Binder design against the mycothiol-dependent maleylpyruvate isomerase metal-binding domain-containing protein

Target sequence: MAEVLLAAGPTAPTLCAGWEARHLAAHLVLREQSLLAAGLLFKPLAQRMETELNRRAEAASNRTAFRALINEFRRGAPRISPLSLPRMDHSANLSEFFIHTEDVRRATDRWVPRALDAKYEELLWKDLVRRAGLYYRGVDVGIILVRPDGQRHVVRNAAISVAITGRPGELMLHASGRRAEALVTFEGEPKAVALLSV

Starting minibinder: ESYVDLIIESISAMIKNMRKLRKKAKNPKLRKKADKMLKKLKKLRKGFKKAKADGDEEKLDELYEPYLDIASMIVMADNFEEFLEVYFSN

Folding the sequences together gives this model.
């Protein structure tokens, strides 16, 4: 993640509307703090976090300041938490970092999907399966996630359903709203497929 | 540990909100899920308090995994009812 951000630079576009790489880096720093206080999050705190994100992104407008922000992300909270490294092992963090890496990589006119090792793909699939109900909460049709080897997960049972087929990373990108950039295929009633395609 | 104190305070707030949901819930299935979550949260908070008091870093690492699982889903959900439905769906 950090290497992709550094190579792209602070003003690089991302798939997140209104965010450049500096905003994404600020988000990653603030996300760790937000998870430690997840039960305390409420509207006034969320507004302060958004203000702080924008402040940090503006401060990171040049490569030196941007590198400093990314180094803050790399450090996490190593002096405070014994868990700051290797937090990459938790599936929710792996998914967050995977999605945002692709948000930078796929914001260009030309990109290719990464080759992921099998262990990493299994961790992404495991997290996707656990969180899919939250990703698809606004969709009124049944959803079945299907891997290329035929392994599947039913997100929601309904009379009208769509099967979405792709590798775990591509399914994760589709689930998280990066639908135009996700390399997935659909099977189902045309009207239902239209709700899930771009 | 300042991060452990923040986690304990966070869990206490989750318990408070879950009790409010349980009290207002008319759906027996939702009440049952809220009760299951309350039991998990209370056990987790007790575990963090004890591990902190004992200076047991290994236990703190073990407890962080289930905390992060809950925390990361709560921040994604629109409300605690949605969180419960998804958390216990798999």
């Amino acid at each position: 993640m950090a290497e992709v951000l550094l190579a792209a630079g602070p003003t690089a576009p991302t798939l997140c509307a209104g965010w450049e790489a500096r905003h994404l880096a600020a988000h990653l720093v603030l996300r760790e703090q937000s998870l430690l206080a997840a039960g305390l999050l409420f509207k006034p705190l969320a507004q302060r976090m958004e203000t702080e994100l924008n402040r940090r992104a503006e401060a990171a407008s040049n490569r030196t300041a941007f590198r400093a922000l990314i180094n803050e992300f790399r450090r996490g909270a190593p002096r405070i938490s014994p868990l700051s490294l290797p937090r990459m092992d938790h599936s929710a963090n792996l998914s967050e970092f995977f999605i945002h890496t692709e948000d930078v990589r796929r914001a260009t006119d030309r990109w290719v999907p990464r080759a992921l090792d099998a262990k990493y793909e299994e961790l992404l699939w495991k997290d996707l399966v656990r969180r899919a109900g939250l990703y698809y909460r606004g969709v009124d049709v049944g959803i079945i996630l299907v891997r290329p080897d035929g392994q599947r997960h039913v997100v929601r049972n309904a009379a009208i359903s769509v099967a979405i087929t792709g590798r775990p990373g591509e399914l994760m990108l589709h689930a998280s709203g990066r639908r135009a950039e996700a390399l997935v295929t659909f099977e189902g009633e045309p009207k239902a497929v239209a709700l899930l395609s771009v | 540990e300042s991060y452990v104190d923040l986690i304990i305070e966070s869990i206490s707030a989750m318990i408070k909100n879950m009790r409010k949901l349980r009290k207002k819930a008319k759906n027996p299935k939702l009440r049952k899920k809220a009760d299951k979550m309350l039991k998990k949260l209370k056990k987790l908070r007790k575990g963090f308090k004890k591990a902190k008091a004992d200076g047991d870093e290994e236990k703190l690492d073990e407890l962080y995994e289930p905390y992060l699982d809950i925390a990361s889903m709560i921040v994604m959900a629109d409300n605690f009812e949605e969180f419960l439905e998804v958390y216990f769906s798999n």

All structures and outcomes here came from computational prediction, and none was measured in an assay.

The first mutant was Leu6Tyr, in the binder's first helix, where the leucine had packed against target Leu36 and Ala37. With this swap, binding was predicted to persist essentially unchanged, and the starting design remained the running best. The tyrosine only grazed target Leu36 and Ile80, suggesting that close packing here contributed little.

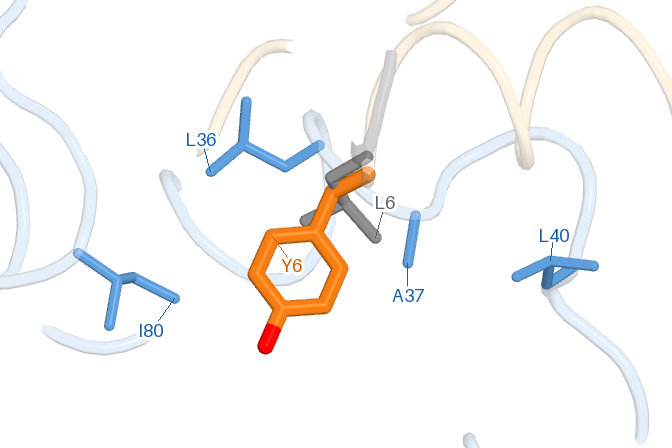
Leu6Tyr near target Leu36, Ala37, Leu40 and Ile80, with the old side chain gray, the new one orange and target residues blue. The close-ups each come from a single predicted structure, whose polar contacts are dashed; the text goes by what most predictions agree on, which may be fewer bonds.

Tyr67Met/Ser72Glu changed the binder's third helix, where Tyr67 had hydrogen-bonded to the backbone of target Leu35 and Leu36, and Ser72 to target Arg131. The pair was predicted to make the binder bind worse and was dropped. Met67 found no steady contact. Glu72 formed a salt bridge with target Arg31 but sat close to target Glu96, so charge repulsion or the lost hydrogen bonds could have been responsible.

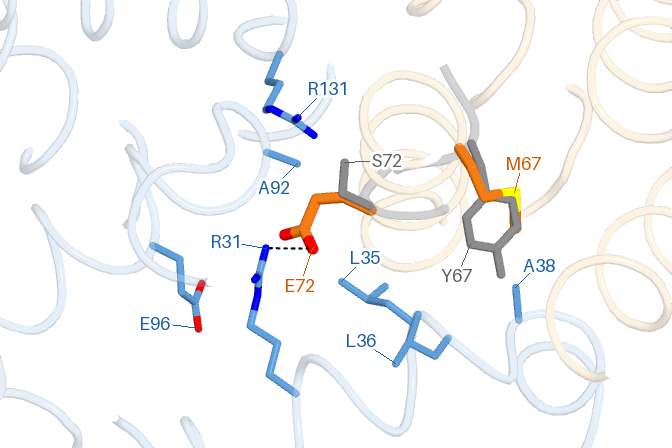
Tyr67Met/Ser72Glu with target Arg31, Leu35, Leu36, Glu96 and Arg131.

Tyr67Gly removed the same tyrosine side chain on its own. The modelled interaction lost strength against the running best, and the tyrosine stayed. Gly67 scarcely reached target Leu36, the pose shifted, and binder Ser10 lost its hydrogen bonds to the backbone of target Ala38 and Gly39. The tyrosine probably helped seat the binder, although glycine can also destabilize a helix.

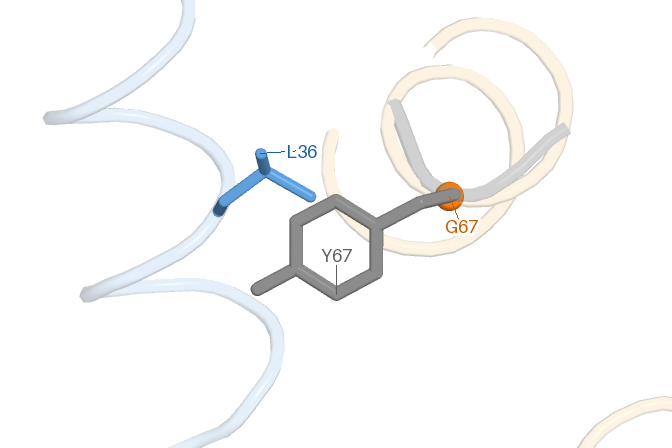
Tyr67Gly near target Leu36, with the old binder laid onto the new pose.

Glu82Gln, in the binder's fourth helix, replaced a glutamate that packed on target Leu134 and formed a salt bridge with target Arg137. The change increased predicted affinity and became the running best. Gln82 packed on both residues, and binder Val75 gained contact with target Leu41. Binder Asp78 had also paired with Arg137 in the starting design, so a second acid may have been unnecessary, with a neutral amide better suited to lie beside the leucine.

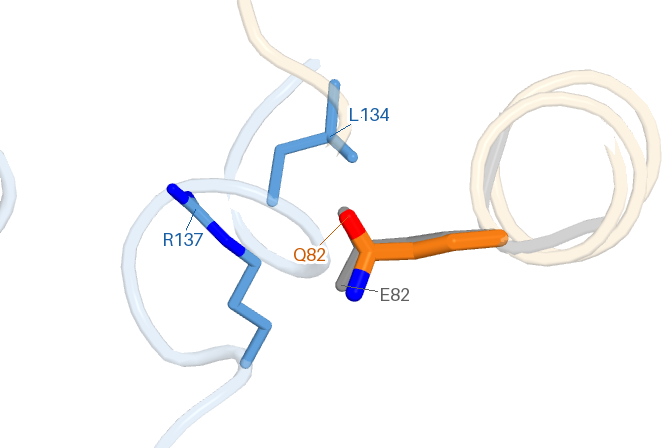
Glu82Gln with target Leu134 and Arg137.

Asp61Asn/Ala71Pro altered two third-helix residues with only glancing contacts, Asp61 to target Pro86 and Ala71 to target Leu35 and Ala38. The mutant's predicted grip was far looser than before, and it was discarded. It could not be placed reliably on the target. Proline lacks the backbone NH that a helix needs, making Pro71 the likelier cause, though the swaps were not separated.

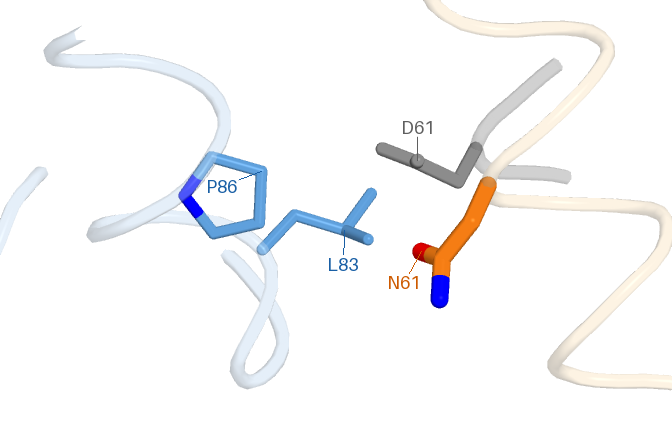
Asp61Asn near target Leu83 and Pro86, with the mutant laid onto the earlier design's pose.

Leu68Ala/Val75Leu also lay in the third helix, where Leu68 had packed on target Leu35 and Ala92, and Val75 on target Ala38 and Leu41. With both applied, binding was expected to strengthen, and this became the running best. Ala68 kept only faint contact, while Leu75 packed on target Leu35, Ala37 and Ala38. Binder Tyr3 and Ser10 gained hydrogen bonds to the backbone of target Glu32 and Leu36, respectively, as some first-helix packing was lost. Redistributing bulk may have improved the fit against this hydrophobic helix, but neither swap could be credited alone.

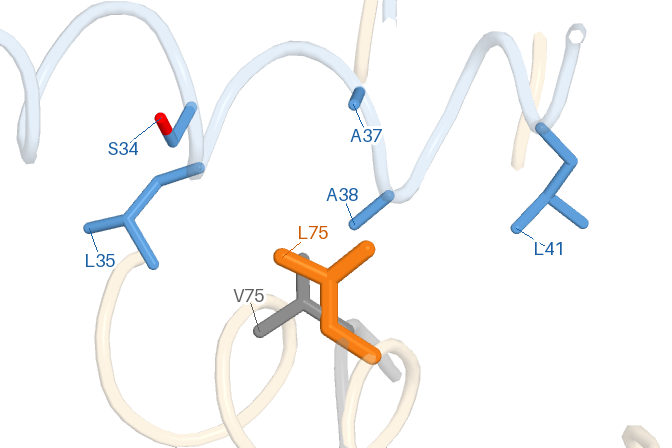
Val75Leu with target Ser34, Leu35, Ala37, Ala38 and Leu41.

Phe80Met replaced a fourth-helix ring that rested on target Leu41. The binder was predicted to bind no differently, and the swap was not kept. Met80 made no lasting target contact, so the contact with Leu41 appeared dispensable.

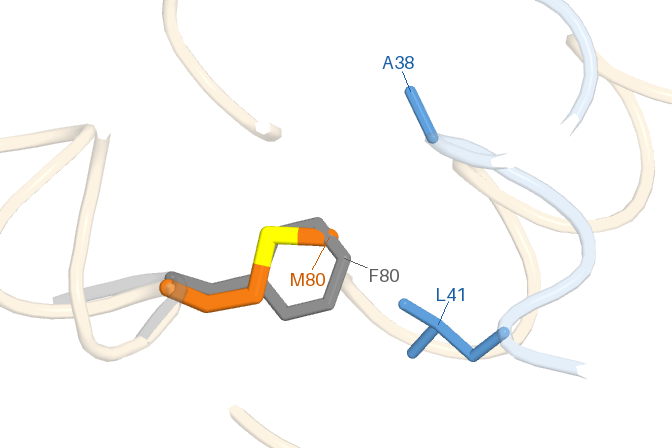
Phe80Met near target Ala38 and Leu41.

In Asp61Glu/Met76Glu, the binder's aspartate had hydrogen-bonded to target His90, and its methionine had packed on target Arg131, Leu134 and Tyr135. The computed interaction was weaker than that of the running best, and both swaps were dropped. Glu61 packed on target Leu85 instead. Glu76 gained a salt bridge with target Arg137 but, of the methionine's packing, kept only Leu134. A charge probably suited this largely nonpolar site poorly, although the lost His90 bond may also have mattered.

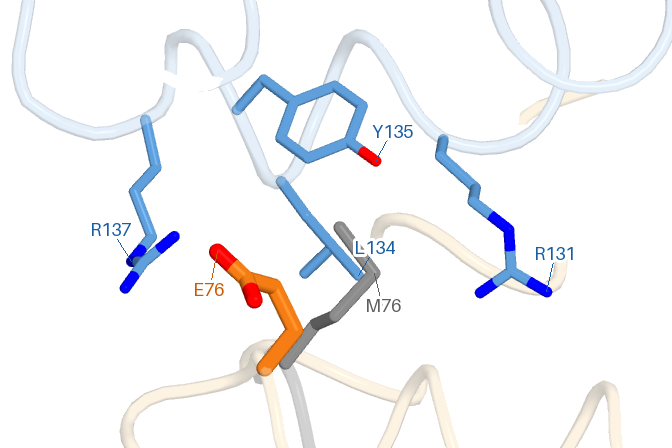
Met76Glu with target Arg131, Leu134, Tyr135 and Arg137.

Tyr87Ala shortened a fourth-helix residue that just brushed target Arg130. The change decreased predicted affinity and was not carried forward. Ala87 had no steady target contact, and binder Tyr3 lost its packing on target Ser81. These small differences did not explain the result well; the ring may have supported the binder's own fold.

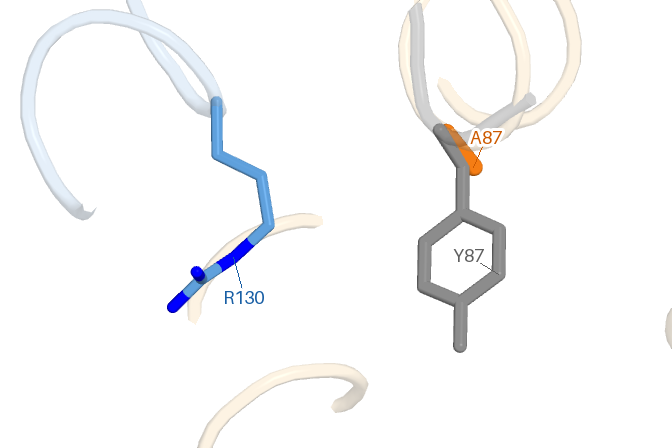
Tyr87Ala near target Arg130.

Ala77Leu sat in the loop after the binder's third helix, where the alanine lightly touched target Leu134. The modelled grip was much looser than before, and the alanine was retained. Leu77 packed on target Leu134 and Arg137, but binder Met76 lost contact with target Arg131, and binder Met14 with target Ala38. The larger side chain probably displaced more useful contacts than it added.

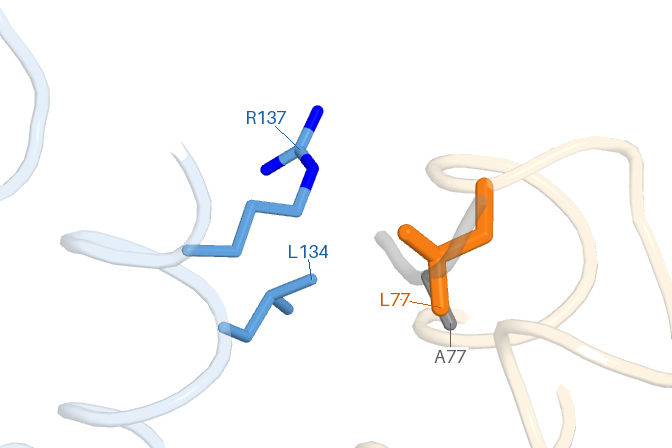
Ala77Leu with target Leu134 and Arg137.

In Ser10Tyr/Tyr67Met, binder Ser10 had packed on target Leu36 and hydrogen-bonded to the backbone of Leu36 and Gly39, while binder Tyr67 by now only skimmed target Leu35 and Leu36. With these swaps, binding was predicted to weaken greatly, and the mutant was set aside. Both new residues packed on target Leu36, and Tyr10 also reached target Phe42. However, the serine's hydrogen bonds disappeared, as did binder Tyr3's bond to target Glu32. A bulky ring may have crowded the site, though losing Tyr67 could have contributed.

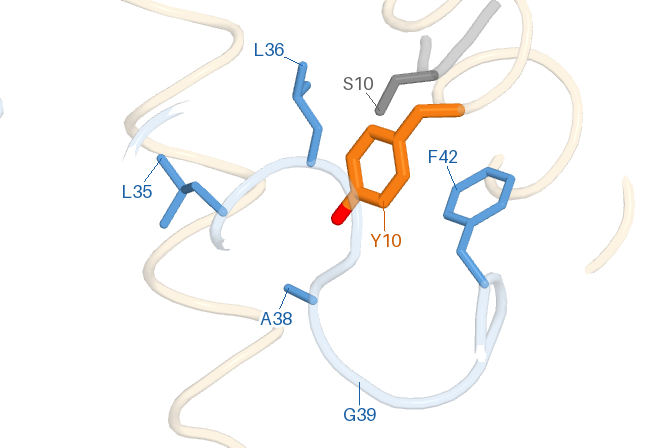
Ser10Tyr with target Leu35, Leu36, Ala38, Gly39 and Phe42.

Ala25Ser changed a binder loop residue with no steady target contact. It was predicted to leave the binder binding about as well, and was not adopted. The serine likewise stayed clear of the target, consistent with a position outside the interface.

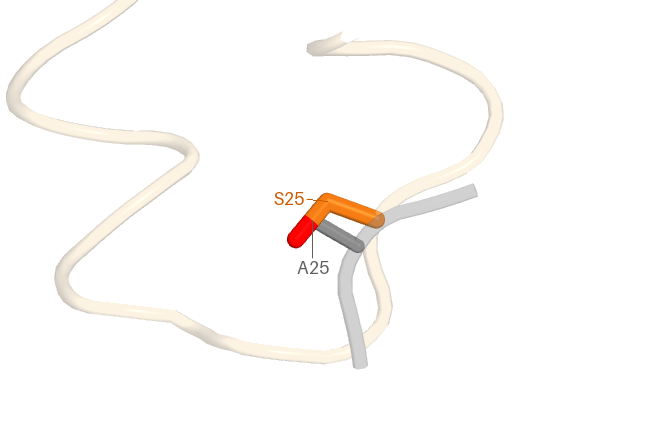
Ala25Ser, with no target residue close enough to be drawn.

Ala13Gly/Glu65Asp shortened two binder side chains: Ala13 had packed on target Gly39, and Glu65 had hydrogen-bonded to target Ser91. The predicted interaction gained strength, making this the running best. Gly13 hardly touched Gly39, but Asp65 hydrogen-bonded to target His90 and Ser91 and to the backbone of Ser91 and Ala92. Binder Asp61 gained bonds to target Ser84 and the Leu85 backbone, and binder Glu9 packed on target Leu40. A short carboxylate is well suited to accepting backbone hydrogen bonds at the start of a helix, as here, which may explain the gain, though Gly13's share was unknown.

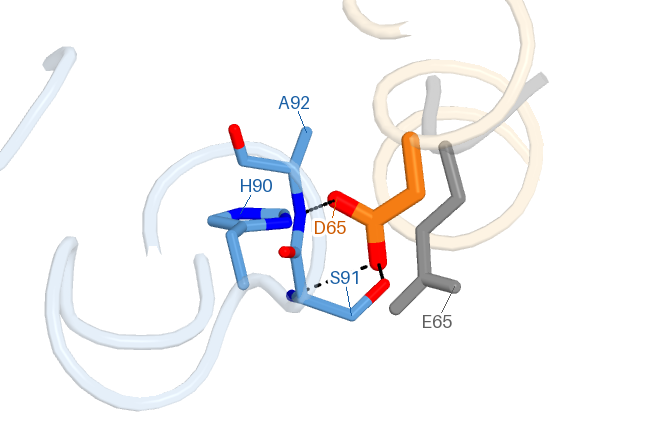
Glu65Asp with target His90, Ser91 and Ala92.

Tyr67Phe/Ile74Tyr changed the third helix, where Tyr67 lay loosely against target Leu35 and Leu36, and Ile74 packed on target Ala38. The pair lowered predicted affinity and was dropped. Phe67 packed on both leucines and Tyr74 on target Ala38 and Gly39, yet binder Tyr3 lost its hydrogen bond to target Glu32 and its packing on Glu32 and Leu36. Either the added bulk or the missing hydroxyl may have unseated that end of the first helix.

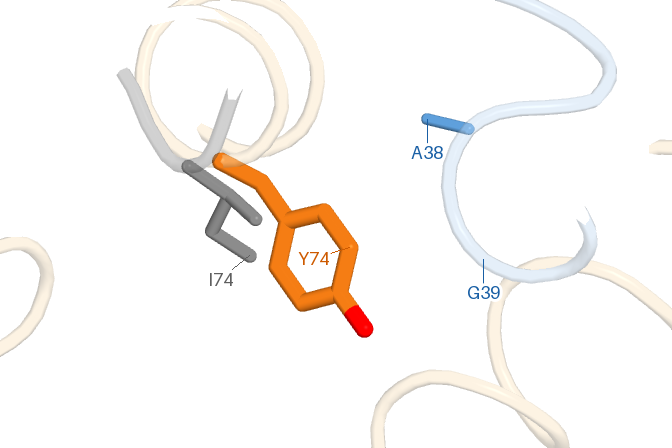
Ile74Tyr with target Ala38 and Gly39.

Asp65His replaced the binder aspartate that hydrogen-bonded to target His90, Ser91 and Ala92. The computed grip was looser than before, so the aspartate stayed. His65 merely packed on His90, and binder Asp61 lost its bonds to target Ser84 and Leu85. The ring apparently could not reproduce the compact carboxylate's network, supporting a real role for Asp65.

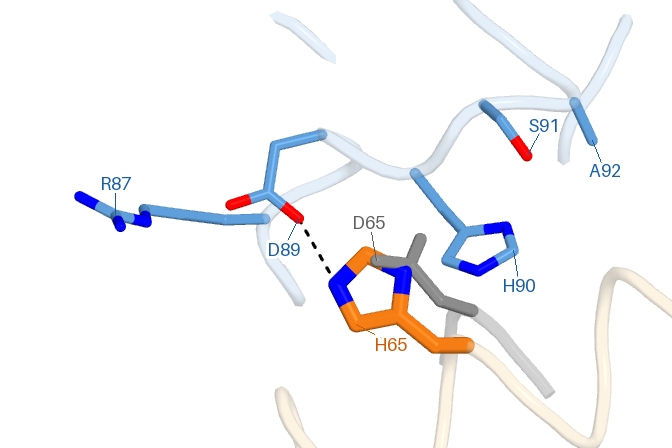
Asp65His with target Arg87, Asp89, His90, Ser91 and Ala92.

Leu6Lys put a charge where the binder's leucine packed on target Leu36. With this swap, binding was expected to stay about the same, and the running best stood. Lys6 still packed on Leu36, presumably through its aliphatic stem, although binder Glu9 lost contact with target Leu40. As with tyrosine earlier, the position appeared tolerant.

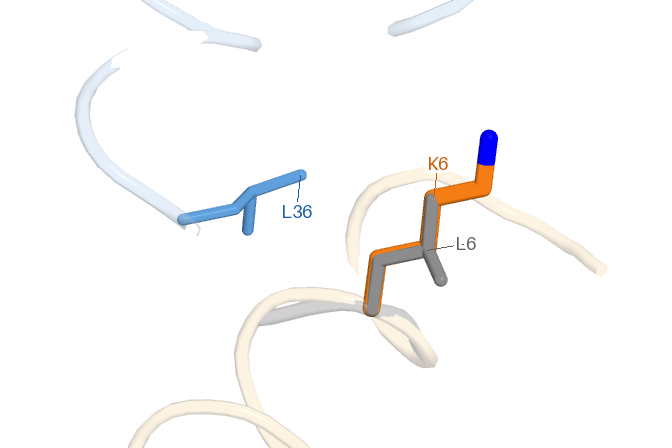
Leu6Lys with target Leu36.

In Tyr3Asn/Asp65His, binder Tyr3 had hydrogen-bonded to the backbone of target Glu32 and packed on Glu32, Leu36, Arg79 and Ile80, while binder Asp65 held its network around target Ser91. The swaps were predicted to make the binder bind worse and were not kept. Asn3 only brushed target Pro78, Arg79 and Ile80, and His65 again just packed on target His90. Since Asp65His alone had been unfavorable, the cost of losing Tyr3 remained uncertain.

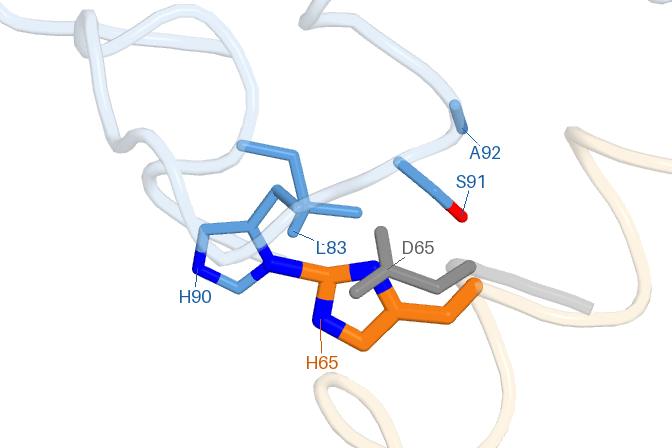
Asp65His with target Leu83, His90, Ser91 and Ala92.

Arg19Lys exchanged basic residues at a first-helix position without steady target contact. The modelled interaction kept roughly the strength of the running best, and the swap was not retained. Lys19 made no steady contact either, which probably explained the indifference.

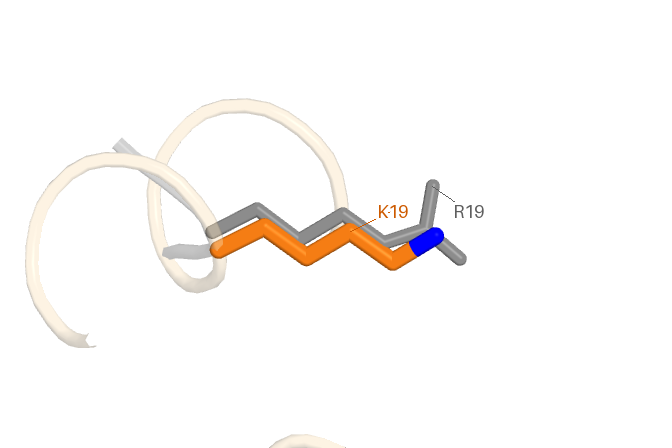
Arg19Lys, with no target residue near enough to be drawn.

The best design overall carried Ala13Gly/Glu65Asp/Leu68Ala/Val75Leu/Glu82Gln. It was predicted to bind far better than the starting design, with a confidently modelled interface.

Final sequence: ESYVDLIIESISGMIKNMRKLRKKAKNPKLRKKADKMLKKLKKLRKGFKKAKADGDEEKLDELYDPYADIASMILMADNFEQFLEVYFSN

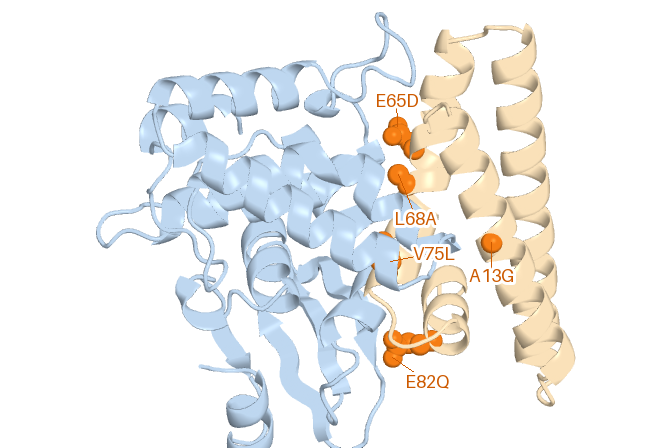
The whole final complex, with the target pale blue, the binder pale orange and side chains that differ from the start as orange spheres.

The predictions favored a binder that covered three target regions. Along target Leu35 to Gly39, they favored leucine at binder position 75 together with alanine at 68, a small hydrogen-bonding serine at 10, and glycine at 13 in combination with Asp65. Every mutant lacking Tyr67 fared worse, even after its direct contacts had faded. Binder Tyr3 bridged target Glu32 and Ile80, although its importance was never isolated.

Around target Ser84 to Ala92, the predictions favored short hydrogen-bond acceptors, with aspartate at binder position 65 supported by Asp61. Against target Arg130 to Arg137, they favored hydrophobic Met76, small Ala77 and neutral Gln82, with Ser72 hydrogen-bonding and Asp69 and Asp78 supplying salt bridges to the arginines. Tyr87 was also worth keeping despite its scant contact, whereas binder positions 6, 19, 25 and 80 tolerated the swaps tried.

The clearest things to avoid were leucine at binder position 77, histidine at 65 and stripping the side chain from 67 or 87. Proline at 71, tyrosine at 10 or 74 and glutamate at 72 or 76 were also suspect, though each was tried only in a pair. Extra packing or a new salt bridge repeatedly failed to improve predicted binding when established contacts were lost with it.